# Swapping residues in a minibinder for carbon monoxide dehydrogenase

The target, carbon monoxide dehydrogenase from Gemmatimonadota: MAGPAHPTPTSTGAPVRIEEKFTVDAPADDVWAFLTDPERVAAALPGAEITEKLDENTWKGGMGVKVGPLNAVYGGTVAFDLDEDARSAIVHAKGQGKAGMGNADMKMTSRVVSLGPSESEVTVEADLRVTGILAQLGRGMMQHVSKKMFKEFTEVLEKELS

The starting binder, 67 residues long: MKYFDIFDPEEQKRANKVVYYNQKIYESYKKGNPDYEALKEYLDFLDEEQREDFLEDLKKFIKKIKQ

Predicted structure:
């Protein structure tokens, strides 16, 4: 067997690009504390959960999603690389589904900027790679779903912090 | 674990079709009786990029079951 150290991702399609910017009626430190707490973030994401802390910056968890008649479960890890001074984070998430469901891989960069004593701006940029049945839904549909999940997340975030 | 239904009704129609054809086509090859009609229908449904990716995955599956 030649060359097992292949650097190529398992994804067969182009990544789904996600770019979002929103404001929150809360101080930047409160928003930052929320966004860097994986358990609070998972509680605000539909279908998500954190099951275990693996080390200082790495967590085990999963996500359940309905795909047509199929209940899809993805399990995996999320790792955080934080810059407290800049209030920015790089988040790496990897998930594996059952056979035929495929895998997901996400790299997300987020940043929190204060706009005033009770107002903040959050910028999120992410690349999502999926394989299997999810890839066949198409990039347009996956982007639309991502926007809907993001909207639900931000509504929970605003309710918790304001 | 709870499951979140994040697709609206029109998106669910596409998800249903994707699951239906994947199950139908892969099972037909696994049983040694390929369903070429279903394969043709699904390839017509997919766009060019999706078609290439699906066929690559199917070819790998066929190789695996021949072993």
């Amino acid at each position: 067997m030649a060359g097992p150290a292949h650097p190529t991702p398992t994804s067969t399609g182009a990544p789904v690009r996600i770019e979002e910017k929103f404001t929150v009626d809360a101080p930047a430190d409160d928003v930052w504390a929320f966004l860097t707490d994986p358990e609070r973030v998972a509680a605000a994401l539909p279908g998500a959960e954190i099951t275990e802390k693996l080390d200082e910056n790495t967590w085990k968890g999963g996500m359940g999603v309905k795909v047509g008649p199929l209940n899809a479960v993805y399990g995996g890890t999320v790792a955080f690389d934080l810059d407290e001074d800049a209030r920015s984070a790089i988040v790496h998430a990897k998930g594996q589904g059952k056979a035929g469901m495929g895998n997901a891989d996400m790299k997300m960069t987020s940043r929190v900027v204060s706009l005033g004593p009770s107002e903040s701006e959050v910028t999120v940029e992410a690349d999502l790679r999926v394989t299997g049945i999810l890839a066949q839904l198409g990039r347009g549909m996956m982007q639309h779903v991502s926007k809907k999940m993001f909207k639900e997340f931000t509504e929970v975030l605003e309710k918790e912090l304001s | 674990m709870k499951y979140f239904d994040i697709f609206d009704p029109e998106e669910q129609k596409r998800a249903n079709k994707v699951v239906y054809y994947n199950q139908k086509i892969y099972e037909s090859y696994k049983k040694g009786n390929p369903d070429y009609e279903a394969l043709k229908e699904y390839l017509d449904f997919l766009d060019e990029e999706q078609r290439e990716d699906f066929l690559e995955d199917l070819k790998k599956f066929i190789k695996k079951i021949k072993q």

The site spans target strands around G64 to V73 and a helical stretch from I133 to E152. The binder lays its N-terminal loop along the strands and its first helix across target V67, I133, L137 and M141, while its other two helices approach target Q136. All structures and binding outcomes here are computed predictions, with no measurements behind them. Each step starts from the best design so far.

## Step 1: Y3→K and D8→M

In the binder's loop, Y3 rests on target G64, N71 and V73, and D8 forms a salt bridge with target K148. Will Y3→K with D8→M let the binder engage the target more strongly?

No, less strongly, by prediction, so the starting design stays. The variant cannot be placed reliably. Losing either the aromatic ring or the charge pair could be responsible.

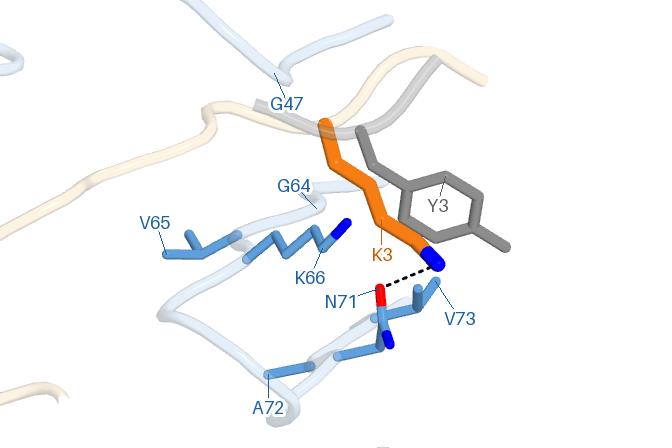
Binder Y3→K, with the old side chain in gray, the new one in orange, and target residues including G64, N71 and V73 in blue. Throughout, dashed lines are the polar contacts of just the one model drawn; the description keeps to bonds found in a majority of the models.

## Step 2: M1→E and R14→Y

Binder M1, in the loop, touches target E49, G62 and M63. First-helix R14 hydrogen-bonds to the backbone of target Q136 and L137 and lies against L137 and M141. Which way do M1→E and R14→Y shift affinity?

Downward; predicted affinity drops, and neither swap is kept. E1 finds no steady partner. Y14 keeps the packing but not the hydrogen bonds, and binder N22 and Y42 lose contacts with target Q136. A looser hold there may contribute.

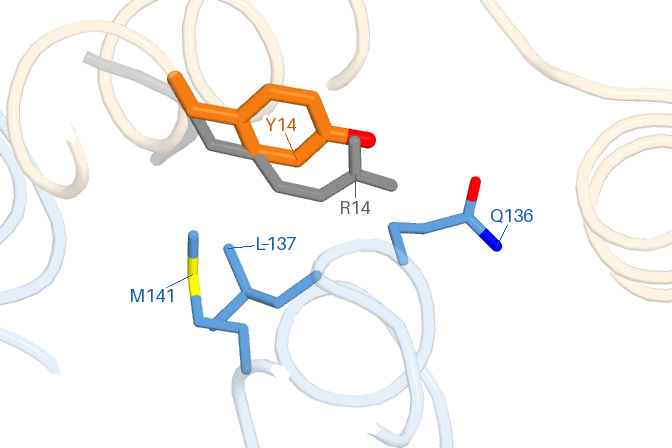
Binder R14→Y beside target Q136, L137 and M141.

## Step 3: R14→F and E49→R

Binder R14 bonds to the target backbone, while E49, in the binder's third helix, pairs with target R139. Is the variant with R14→F and E49→R a poorer binder than the best design so far?

Yes, it is modelled as poorer and is set aside. F14 lies against target L137 and M141 without hydrogen bonds, and R49 puts a positive charge near target R139. Both lost bonds and repulsion are plausible causes.

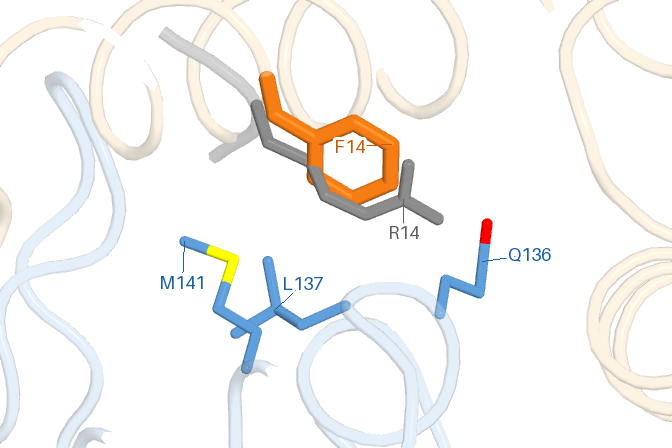
Binder R14→F with target Q136, L137 and M141.

## Step 4: A15→S and N22→L

In the binder's first helix, A15 sits against target V67, and N22 touches target I133 and hydrogen-bonds to Q136. How do A15→S and N22→L rate as a modification?

Very harmful to predicted binding, so both are dropped. No trustworthy pose emerges. Serine may be too polar beside valine, and leucine cannot replace the amide's hydrogen bond, but their effects are not separated.

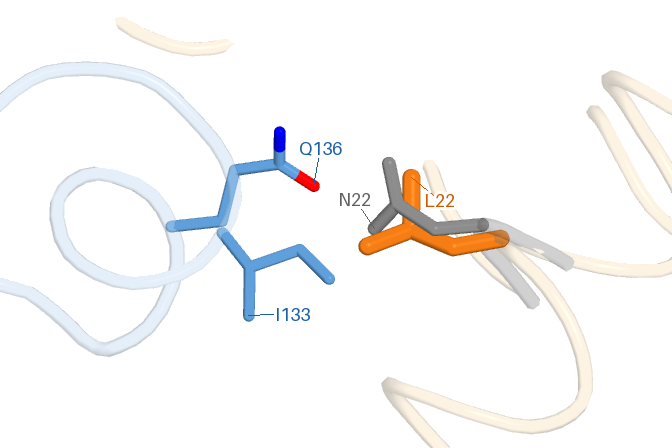
Binder N22→L, laid onto the earlier pose, with target I133 and Q136.

## Step 5: D8→P and V18→K

Binder D8 pairs with target K148, and first-helix V18 nestles among target I133, Q136 and L137. What happens to binding with D8→P and V18→K?

It is predicted to get much weaker, and the starting design stands. The pose is uncertain. Lysine probably fits badly in this largely nonpolar patch, while proline removes a charge and may distort the loop.

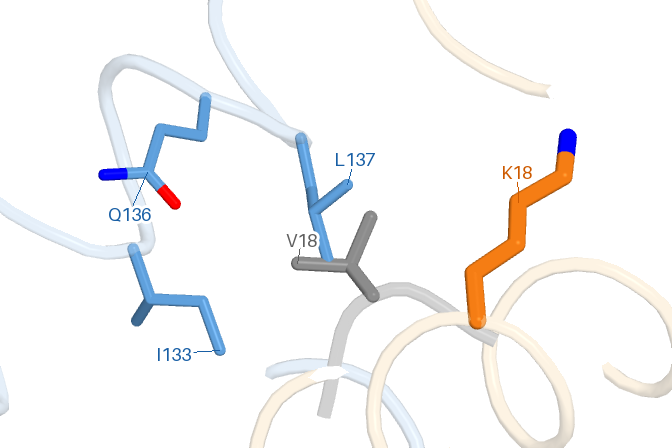
Binder V18→K with target I133, Q136 and L137.

## Step 6: I6→M and F54→N

Binder loop residue I6 touches target V145 and M149, and its backbone hydrogen-bonds to target K148. Third-helix F54 leans on target Q136. Will I6→M with F54→N strengthen engagement?

No, the computed binding is weaker, and neither is kept. M6 retains the backbone bond but loses the packing. N54 still touches target Q136 and adds a hydrogen bond, and binder Y3 reaches target V65. These gains may not repay the loss of nonpolar packing.

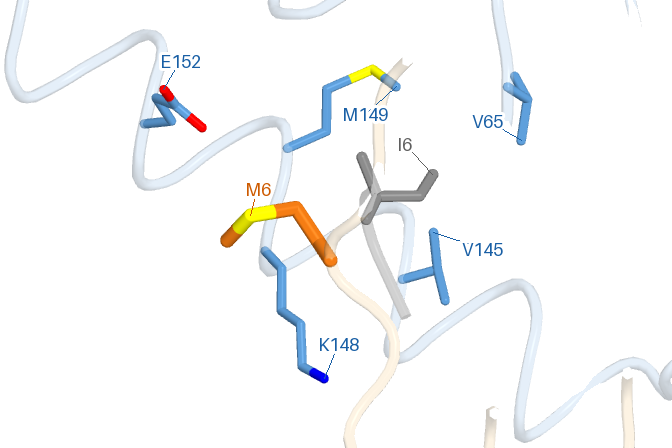
Binder I6→M with target V145, K148 and M149.

## Step 7: Y42→G

Y42, in the binder's second helix, both touches and hydrogen-bonds to target Q136. In which direction does Y42→G move affinity?

Sharply downward, by prediction, so tyrosine stays. The variant has no dependable pose. Glycine removes the side chain that met Q136 and, being a poor helix former, may also loosen the binder's fold.

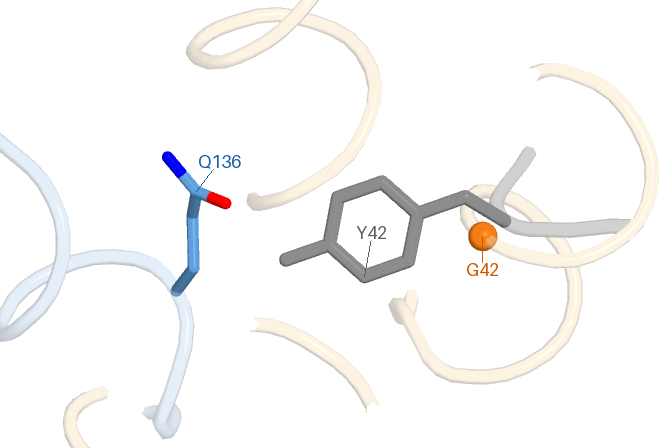
Binder Y42→G, laid onto the earlier pose, with target Q136.

## Step 8: A15→F

Binder A15 presents just a methyl group to target V67. Is the A15→F variant a poorer binder than the best design so far?

Yes, far poorer in the model, and alanine stays. The binder no longer settles convincingly on the target. A phenyl ring probably needs more room than this close approach allows.

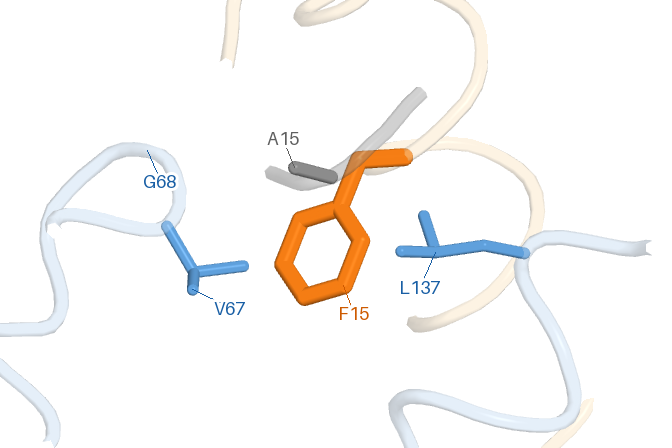
Binder A15→F with target V67, G68 and L137.

## Step 9: I6→L

Binder I6 lies against target V145 and M149, its backbone bonded to K148. How does I6→L rate as a modification?

Beneficial to predicted binding, and this becomes the best design so far. L6 keeps the backbone bond and presses on target K148 and M149. Binder Q50 gains contact with target Q136, while binder F4 and F7 lose packing against target E152 and K66, respectively. Leucine branches farther from the backbone than isoleucine, which may seat the loop more comfortably.

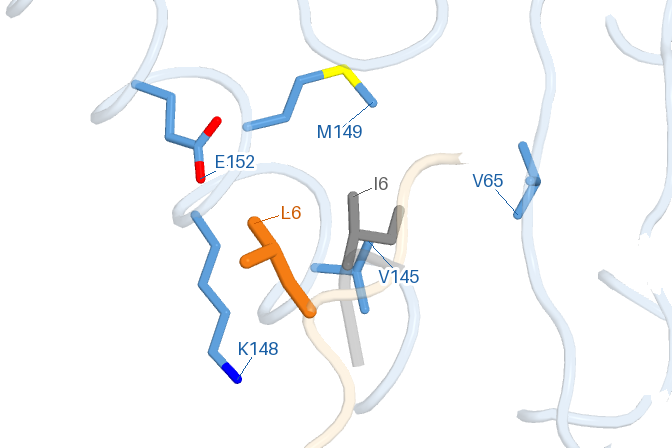
Binder I6→L with target V145, K148, M149 and E152.

## Step 10: M1→P and Q50→E

Binder M1 now touches target E49, G64 and V73. Third-helix Q50 rests on target Q136 and hydrogen-bonds to its backbone. What happens to binding with M1→P and Q50→E?

It is expected to weaken, so neither carries forward. P1 only grazes target K66, and E50 has no lasting contact. The pose shifts, bringing binder Y26 onto target G100 and taking binder Y3 off target G64, N71 and V73. That displacement could matter, as could glutamate's inability to donate a hydrogen bond.

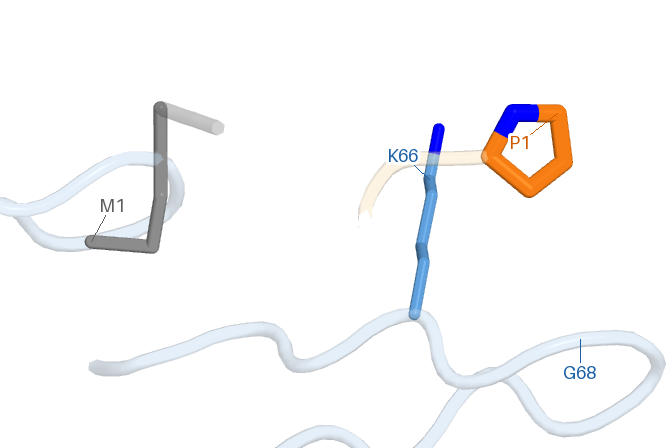
Binder M1→P with target K66 and G68, the old binder laid onto the new pose.

## Step 11: F7→W and A15→N

Binder F7, in the loop, fits among target V67, M141 and V145, and binder A15 also meets V67. Will F7→W with A15→N let the binder hold on more strongly?

No, far less strongly, by prediction, and both are dropped. No reliable pose is found. Both side chains grow, so crowding around target V67 is a reasonable guess.

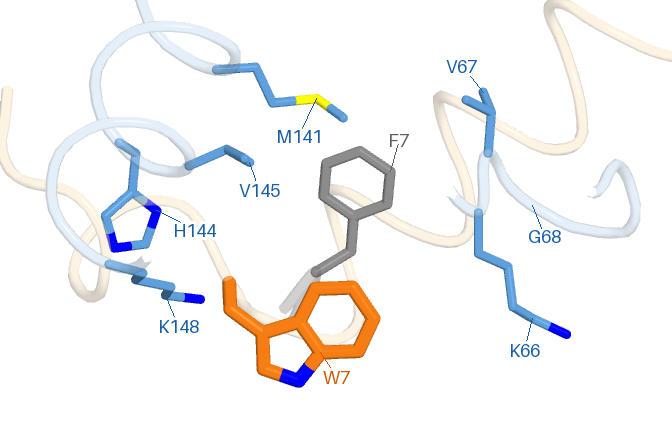
Binder F7→W, laid onto the earlier pose, with target V67, M141 and V145.

## Step 12: N16→L

N16, in the binder's first helix, only brushes target G68 and P69. Which way does N16→L shift affinity?

Neither way; predicted affinity is about unchanged, and the swap is not kept. L16 settles against target P69 and the pose shifts. Binder M1 and K2 engage target G68, and K2 pairs with target E152, but binder M1 and Y3 give up earlier contacts. Gains and losses may cancel.

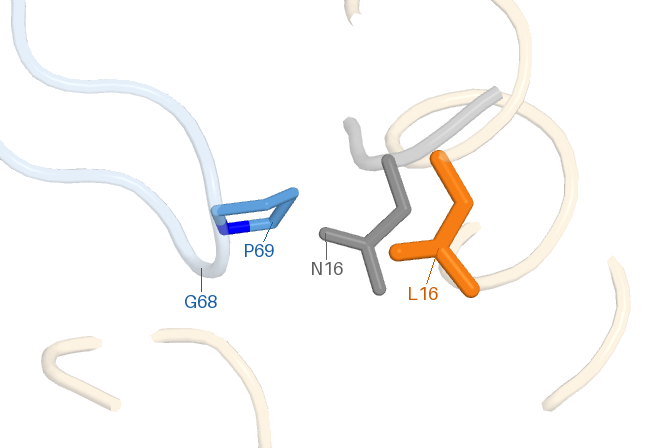
Binder N16→L with target G68 and P69.

## Step 13: Q12→M and K60→E

Binder Q12, in the first helix, now just skims target G68, and third-helix K60 has no steady target partner. Do Q12→M and K60→E make a poorer binder?

Yes, a far poorer one by prediction, and neither is kept. M12 still skims G68 and E60 remains unengaged, so the local contacts do not explain the drop. Elsewhere some packing is gained, while the losses include binder L6's bond to target K148 and binder F7's contact with target M141.

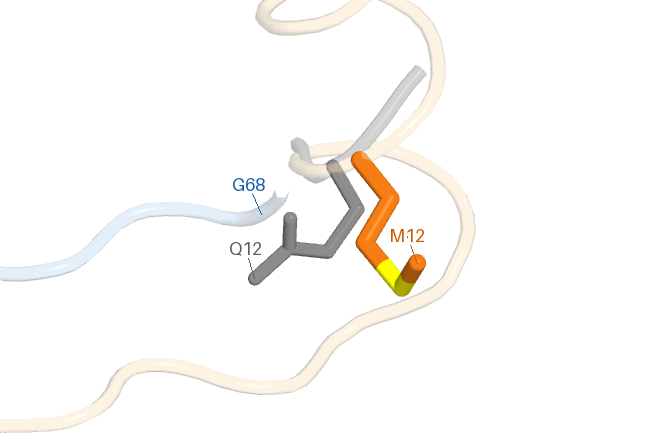
Binder Q12→M beside target G68.

## Step 14: Y3→Q and F54→N

Binder Y3 covers target G64, V65, N71 and V73, and binder F54 lies against target Q136. How do Y3→Q and F54→N rate as a modification?

Very harmful to modelled binding, so both are discarded. Q3 leaves the strands and scarcely reaches target P46 and G47. N54 trades packing for a hydrogen bond to Q136, and binder N22 loses target I133. Smaller amides probably cannot replace the broad aromatic surfaces, though each swap's share is unknown.

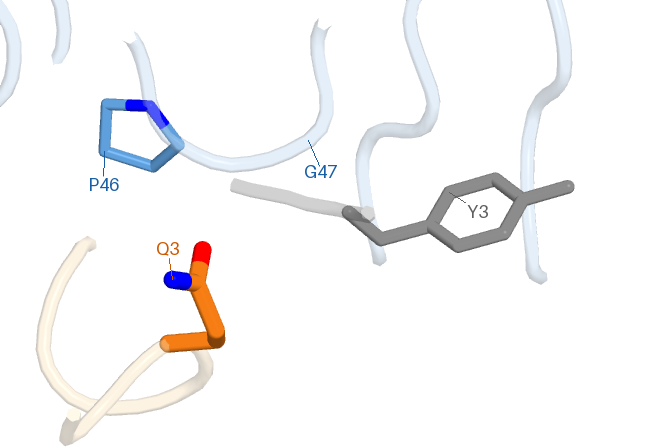
Binder Y3→Q with target P46 and G47, the old binder laid onto the new pose.

## Step 15: F54→R

Binder F54 sets its ring against target Q136. What happens to binding with F54→R alone?

It is predicted to get much weaker, so phenylalanine stays. R54 still touches Q136, although binder Q50 loses its packing there. The contacts explain little of so large a drop; perhaps the ring also supports the binder's helices in a way a charged chain cannot.

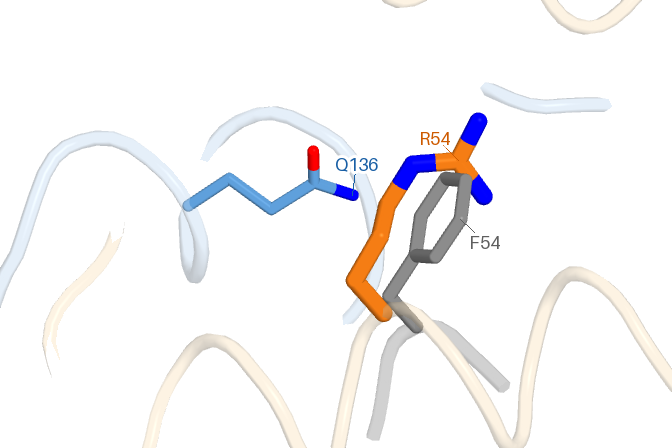
Binder F54→R beside target Q136.

## Step 16: R14→Y

Binder R14 bonds to the backbone of target Q136 and L137 and lies along L137 and M141. Will R14→Y by itself give stronger engagement?

No, the computed binding is far weaker, and arginine stays. Y14 preserves the packing but loses the hydrogen bonds. Binder V18 slips off target Q136, while binder F4 and F7 regain target E152 and K66. Arginine's bonds to the backbone appear important, consistent with steps 2 and 3.

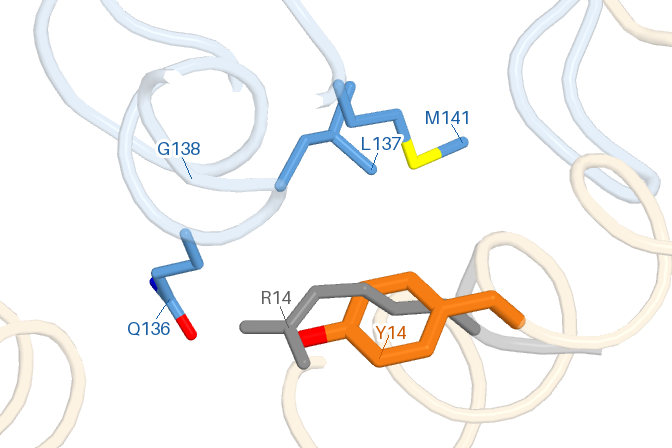
Binder R14→Y with target Q136, L137, G138 and M141.

## Step 17: D8→E and D57→Q

Binder D8 now makes only glancing contact with target H144 and K148, as third-helix D57 does with target G132. In which direction do D8→E and D57→Q move affinity?

Upward; predicted affinity rises, and both swaps are kept. E8 forms a salt bridge with target K148, and Q57 lightly brushes target G102, T131 and G132. Binder F4, Y26 and D53 gain packing on target E152, G100 and T131, respectively, while binder E11 loses its bridge to K148 and binder V19 leaves target I133. Glutamate's longer reach may help, but neither swap is tried alone.

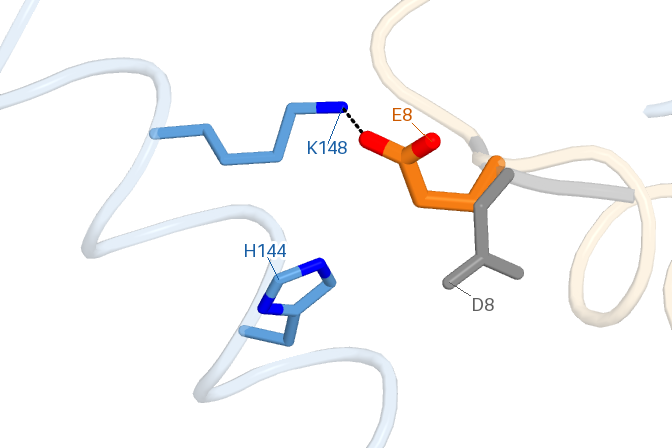
Binder D8→E with target H144 and K148.

## What does this target want from a binder?

The best design overall carries I6→L, D8→E and D57→Q: MKYFDLFEPEEQKRANKVVYYNQKIYESYKKGNPDYEALKEYLDFLDEEQREDFLEQLKKFIKKIKQ

It is predicted to bind far better than the starting design, and its interface is modelled with confidence.

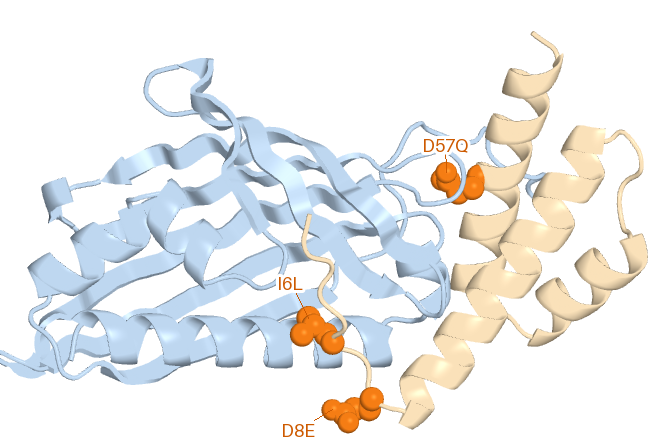
The final complex, with the target pale blue, the binder pale orange, and side chains that differ from the start as orange spheres.

In the binder's loop, the predictions favor aromatic Y3 over the target strands, with F4's backbone bonded to target G64 and K66. They favor leucine at position 6 against target V145 and M149, beside nonpolar F7. The preferred design also has glutamate at position 8, reaching target K148.

Along the first helix, they favor arginine at 14 for bonding to the target backbone, small alanine at 15, and nonpolar V18 and V19 over the target's hydrophobic patch. Target Q136 is a hub, hydrogen-bonded by binder N22, Y42 and D53 and flanked by Q50 and aromatic F54. Nearby, acidic binder E49 complements target R139.

The clearest things to avoid, each predicted from a single swap, are tyrosine at 14, a bulky ring at 15, glycine at 42 and arginine at 54. Paired swaps suggest, less firmly, avoiding positive charge at 18 and 49 and flexible polar side chains in place of Y3.